# Side-chain swaps in a minibinder for YhcF

The target is YhcF, a GntR-family DNA-binding transcriptional regulator from Actinomycetota.

Target sequence: MLLRLDDRDTAPLHEKIAAGLRRALAAGDLGVGERLPSARELGSSLGVNMHTVLRAYAQLADEGLVSMRRGRGVTVLAAGPDRAELHHRIRALVDEARRLGIEHEELVVMIEEAR

Starting binder: QEEEEEEEALEEAAARLLARLGSSFRRFAALNVVEKARKNGRSPRSIRTIFIFAVYFFEEIRESQQ

Predicted starting complex, target first:
């Protein structure tokens, strides 16, 4: 028991936040489409640094479990991991279209023609 | 209509989820989170979401601490 060293600050706080959210989603306590608090609000409420919450949200967004919107907070995504990968690819497509100067209406037409 | 429904949902979540926390310290911590969010003027729906986070977050800390 003296061998249980705190040699790793190892469950970084952002990972604990992410794990808790994953468990809340799995339990059905947070529903699809539900809006989550801003990182500032959640950080203030939990007594943790806002940037720690942002890291947790970013990790969940990379996993496709939530969507982060500029200035708006975080929303639980409608689908599990399968749909999350699709959302990720769609986001990359939108970013590429913007880089190429393709307007949103033209991109929609391109998508419709791809069937 | 929405505010009253949201307040009821918050109270039901609180009753159900506080029972998951095994120590009065964690229950107290979770309730303080709710109170702080309420003082910040958050809607009952927003408070419910923060509370759910707090419960699962404090459980996560418990599992790593013993």
């Amino acid at each position: 028991m003296l061998l249980r060293l705190d040699d790793r600050d190892t469950a970084p706080l952002h990972e604990k936040i992410a794990a808790g959210l994953r468990r809340a989603l799995a339990a059905g306590d947070l529903g699809v489409g539900e809006r989550l608090p801003s990182a500032r609000e959640l950080g203030s409420s939990l007594g943790v640094n806002m940037h720690t919450v942002l890291r947790a949200y970013a990790q969940l967004a990379d996993e496709g479990l939530v969507s982060m919107r500029r200035g708006r907070g975080v929303t639980v995504l409608a689908a599990g991991p399968d749909r999350a990968e699709l959302h990720h690819r769609i986001r990359a497509l939108v970013d590429e279209a913007r880089r190429l100067g393709i307007e949103h209406e033209e991109l929609v037409v391109m998508i419709e023609e791809a069937r | 209509q929405e505010e009253e429904e949201e307040e009821e949902a918050l109270e039901e979540a609180a009753a159900r989820l506080l029972a998951r926390l095994g120590s009065s310290f964690r229950r107290f911590a979770a309730l303080n989170v709710v109170e702080k969010a309420r003082k910040n003027g958050r809607s009952p729906r927003s408070i419910r979401t923060i509370f759910i986070f707090a419960v699962y977050f404090f459980e996560e800390i418990r599992e790593s601490q013993q």

All structures and outcomes here come from computation, and no affinity was measured.

## Around target P37 to L46

What does I50→M do to the starting binder, our first template? Binder I50, on helix 3, rests against target P37 and E41.

Result: Predicted affinity is about level, so the template stays. Methionine reaches the same residues, suggesting that a flexible nonpolar chain can do this job too.

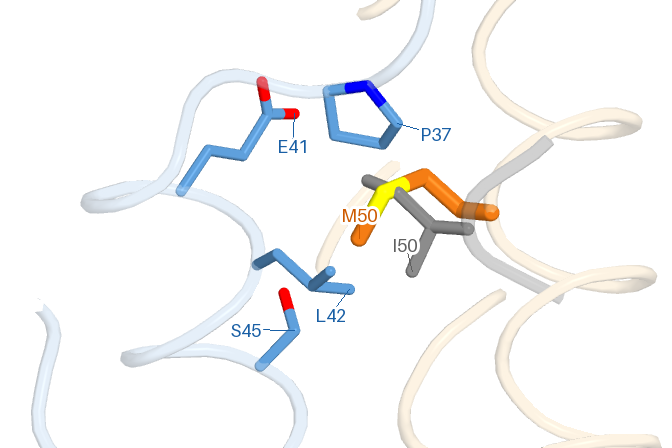
I50→M beside target P37, E41, L42 and S45, with the old side chain gray, the new one orange and target residues blue. Here and below, any dashes link polar atoms that lie close in one sampled model; the text counts only contacts that most of the models share.

How does A54→K fare? This helix 3 alanine just grazes target L46.

Result: The mutant is predicted to bind worse and is dropped. Its pose is uncertain, but a long, charged chain probably suits a leucine neighbor poorly.

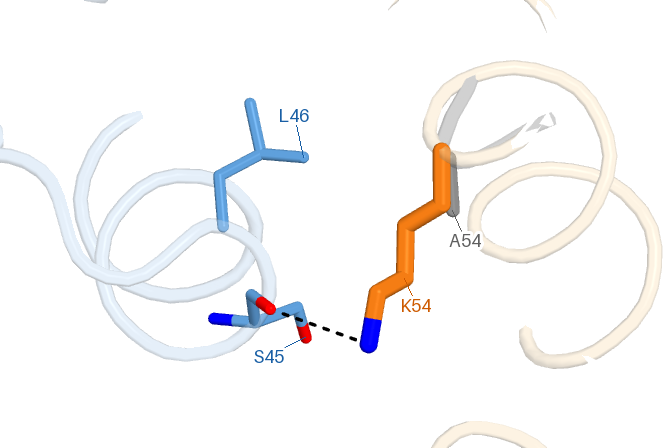
A54→K near target S45 and L46.

What about A37→I on helix 2, where the binder's alanine brushes target S45?

Result: Predicted affinity falls, and the template keeps alanine. No reliable pose emerges; isoleucine may be awkward here because it is branched and cannot hydrogen-bond to the serine.

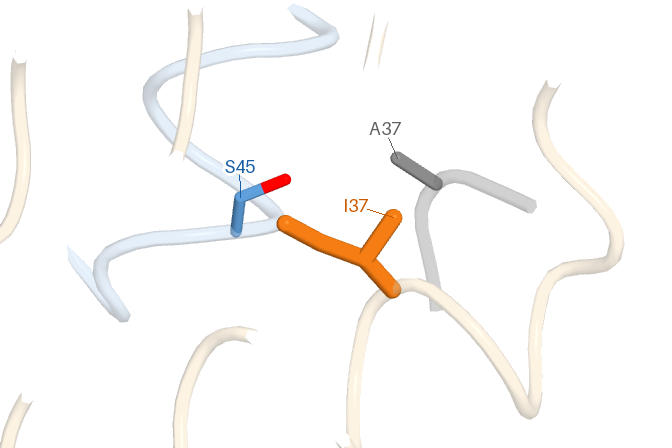
A37→I near target S45.

What happens with I50→T, which replaces the binder's isoleucine against target P37 and E41?

Result: The modelled interaction is essentially unchanged, as is the template. The smaller threonine only skims target P37, L42 and S45, so close packing here seems dispensable.

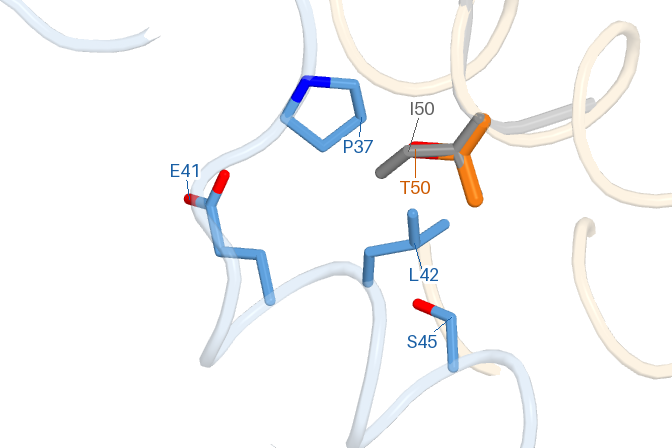
I50→T beside target P37, E41, L42 and S45.

How does A37→Q + N40→K behave? On helix 2, A37 brushes target S45, while N40 has no lasting target partner.

Result: Predicted affinity rises, and this mutant becomes the template. Q37 hydrogen-bonds to target S45 and K40 grazes target S44, though binder S46 loses its hydrogen bond to target E41. Glutamine's amide plausibly suits the serine, but this pair alone cannot show which swap helps.

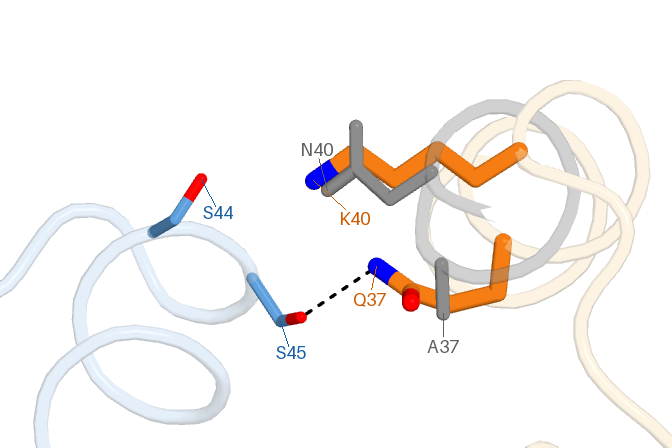
A37→Q + N40→K beside target S44 and S45.

## Across the target's hydrophobic patch and its rim

What follows from L17→E? This helix 1 leucine makes only glancing contact with target D29.

Result: The modelled interaction gets much weaker, with no dependable pose, and the swap is discarded. Glutamate may repel D29, or the binder may need leucine to hold its helices together.

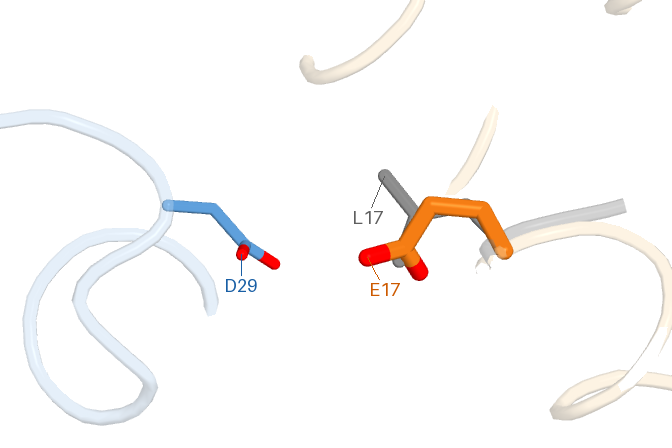
L17→E near target D29.

What does I50→K + F53→W do? On helix 3, I50 lies against target P37, and F53 nestles among target L21, L36, P37, L42 and Y57.

Result: This mutant is predicted to bind far worse and is set aside. It cannot be placed reliably. A charge beside the nonpolar patch, a larger ring within it, or both could be responsible.

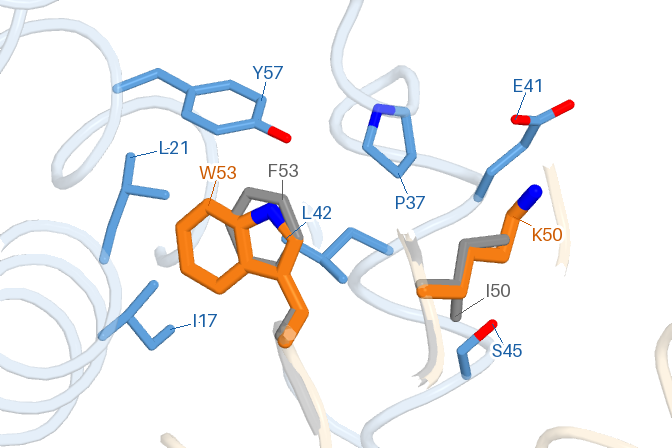
I50→K + F53→W among target I17, L21, P37, E41, L42, S45 and Y57.

How about K40→D, reversing the charge of the binder residue that grazes target S44?

Result: Predicted affinity hardly moves, and the template retains K40. Aspartate finds no lasting partner. Since lysine appears dispensable, Q37 is the likelier source of the earlier gain.

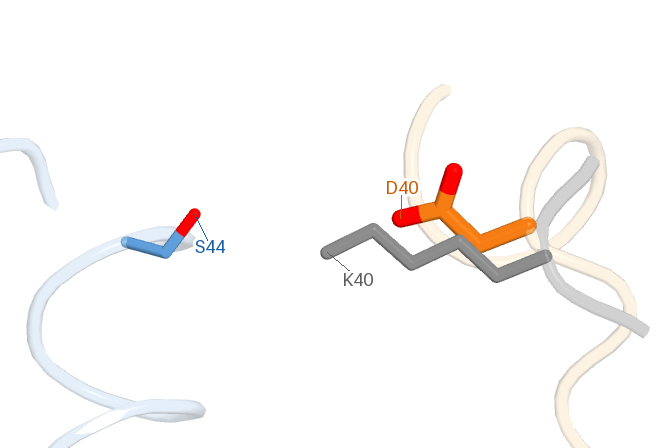
K40→D near target S44.

What comes of I52→L? Binder I52, on helix 3, leans on target D29 and L30.

Result: Predicted affinity falls sharply, so I52 stays. The pose is too uncertain to supply a reason. These residues are isomers, which suggests that the position of the branch matters.

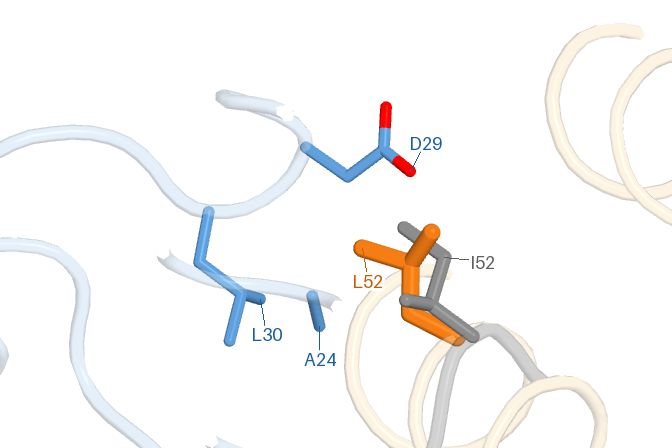
I52→L beside target A24, D29 and L30.

## The target's N-terminal edge

What is the effect of Q65→V? This glutamine, at the end of helix 3, holds no consistent contact with the target.

Result: The mutant is predicted to bind about as well and is not adopted. Valine is equally unengaged, as expected outside the interface.

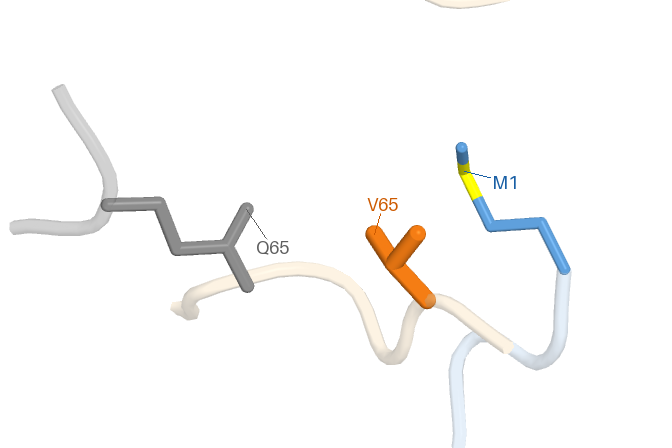
Q65→V with target M1, the old binder laid onto the new pose.

And F25→I, on helix 2, where the binder's ring sits against target M1?

Result: The modelled interaction gets stronger, and I25 joins the template. Isoleucine has no regular target partner, while binder K40 gains a hydrogen bond to target S44. Any benefit is probably indirect; the contacts do not settle why.

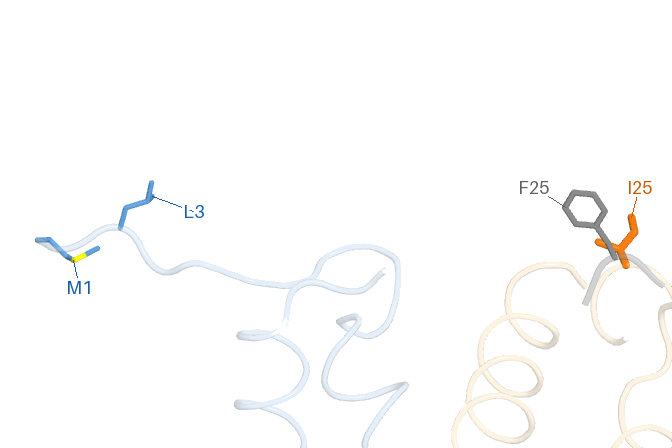
F25→I near target M1 and L3.

## Helix 3 against target L21 to L42

How does F53→V turn out? The binder's phenylalanine touches target L21, L36, P37, L42 and Y57.

Result: The mutant is predicted to bind better and takes over as the template. Valine keeps only target L21 and L42, and the K40 hydrogen bond disappears. A compact side chain may let helix 3 seat more comfortably despite touching less. That would fit the tryptophan mutant, although it also carried K50.

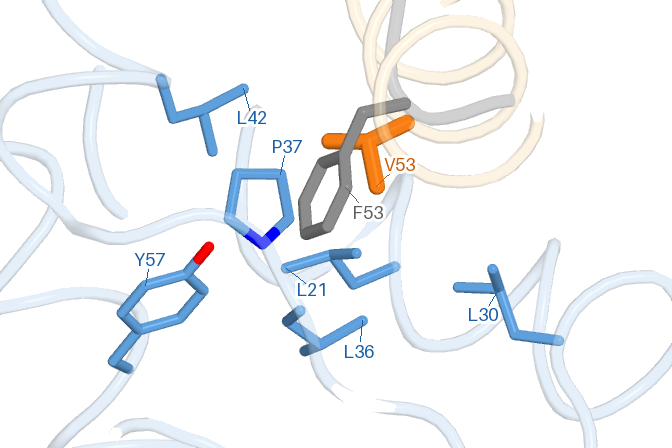
F53→V among target L21, L30, L36, P37, L42 and Y57.

What does I50→F bring? Binder I50 now meets target P37, E41 and L42.

Result: Predicted affinity falls, and the template keeps isoleucine. The ring touches target P37, E41 and S45 but loses L42; elsewhere, some contacts form while binder F57 leaves target K16. Methionine and threonine were tolerated in the starting binder, so rigid bulk may be the difficulty.

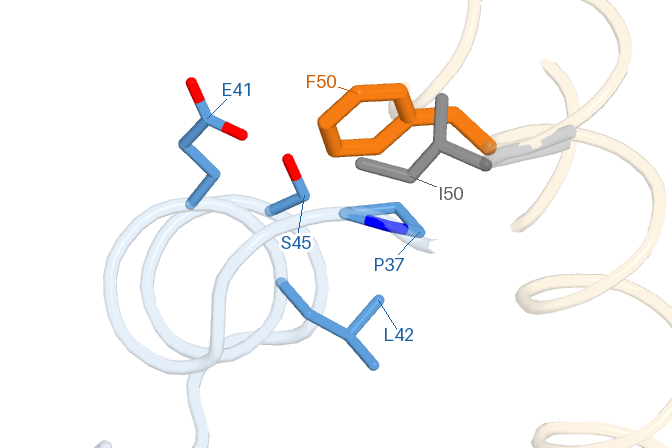
I50→F beside target P37, E41, L42 and S45.

What happens with R48→N? In the template, this helix 3 arginine only lightly touches target D29 and E34.

Result: The modelled interaction gets far weaker, so R48 remains. Asparagine makes no persistent target contact. Arginine's positive charge probably attracts both acidic residues even without a fixed salt bridge.

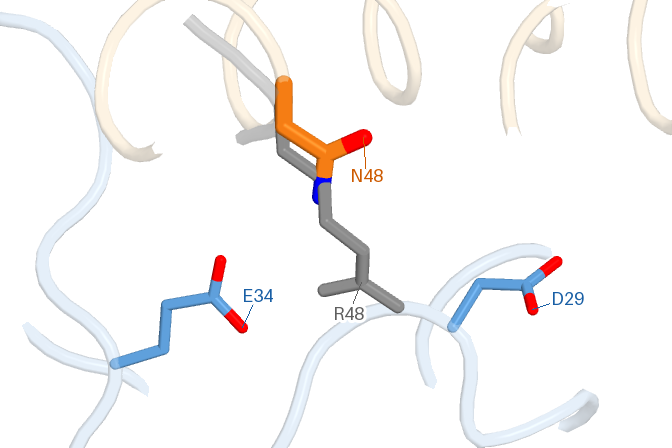
R48→N near target D29 and E34.

## Around target L2 to I17

How does G22→R fare? This glycine, in the loop before helix 2, does not regularly meet the target.

Result: Predicted affinity stays much the same, and the swap is not kept. Arginine also lacks a partner, and a new contact between binder I25 and target L2 brings no evident benefit.

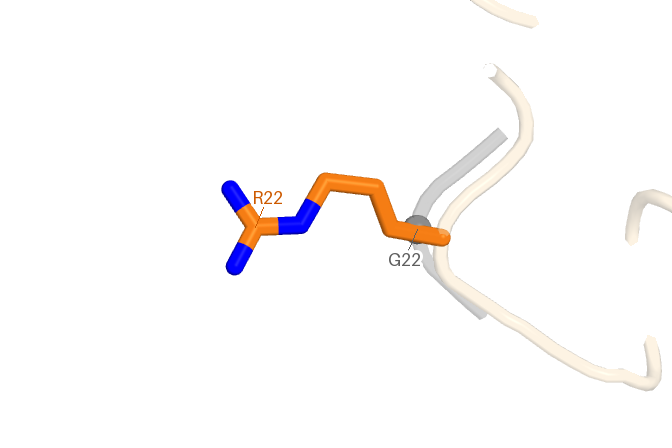
G22→R, with no target residue close enough to be drawn.

What about R26→Y, on helix 2, where the binder's arginine lies along target L3?

Result: Predicted affinity rises, making this the template. Tyrosine also rests on L3, while binder F57 gains target L5 and binder F58 loses target L46. An aromatic ring is plausibly a better neighbor for leucine than a charged chain.

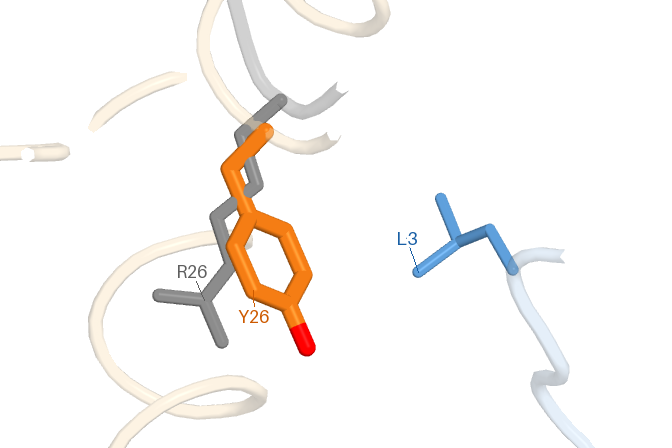
R26→Y beside target L3.

What does F57→Y do? Binder F57, on helix 3, sits among target L5, K16, I17, L46 and V48.

Result: The modelled interaction is about as strong, and the template keeps F57. Tyrosine touches target L13, I17 and L46, so the site seems to accept either ring, with no reward for the hydroxyl.

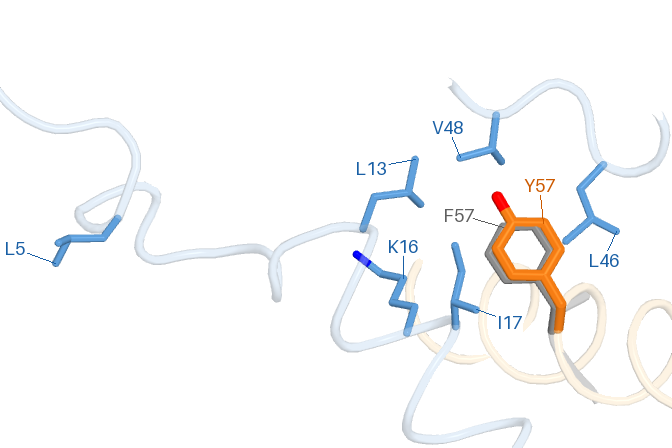
F57→Y among target L5, L13, K16, I17, L46 and V48.

## The whole interface

The best design carries F25→I + R26→Y + A37→Q + N40→K + F53→V. It is predicted to bind far better than the starting binder, and its interface is modelled with confidence.

Final binder: QEEEEEEEALEEAAARLLARLGSSIYRFAALNVVEKQRKKGRSPRSIRTIFIVAVYFFEEIRESQQ

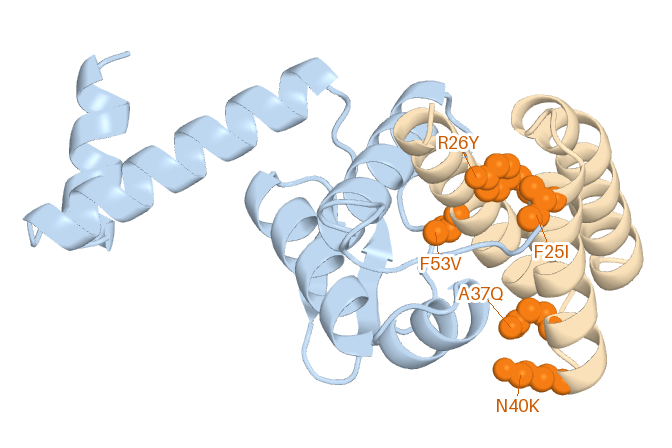
The final complex, with the target pale blue, the binder pale orange and side chains that differ from the start as orange spheres.

The predictions favor a closely fitted nonpolar face on binder helix 3: isoleucine at 52 against target D29 and L30, compact valine at 53 against L21 and L42, and an aromatic ring at 57 against I17 and L46. Position 50 accepts isoleucine, methionine or threonine. On helix 2, they favor tyrosine at 26 against target L3, isoleucine over phenylalanine at 25, and probably glutamine at 37 to hydrogen-bond with target S45.

Around the rim, they favor complementary charge, especially binder R48 near target D29 and E34. Other contacts persist in the model but were never varied: binder R16 and R42 pair with target D29 and E41, binder E59 and E60 pair with target R23, and binder T49 and Y56 hydrogen-bond to target E34 and D29, respectively.

Binder positions 22, 40 and 65 look tolerant. The predictions argue most strongly against glutamate at 17, asparagine at 48, leucine at 52, and lysine at 50 combined with tryptophan at 53. They also disfavor isoleucine at 37, phenylalanine at 50 and lysine at 54.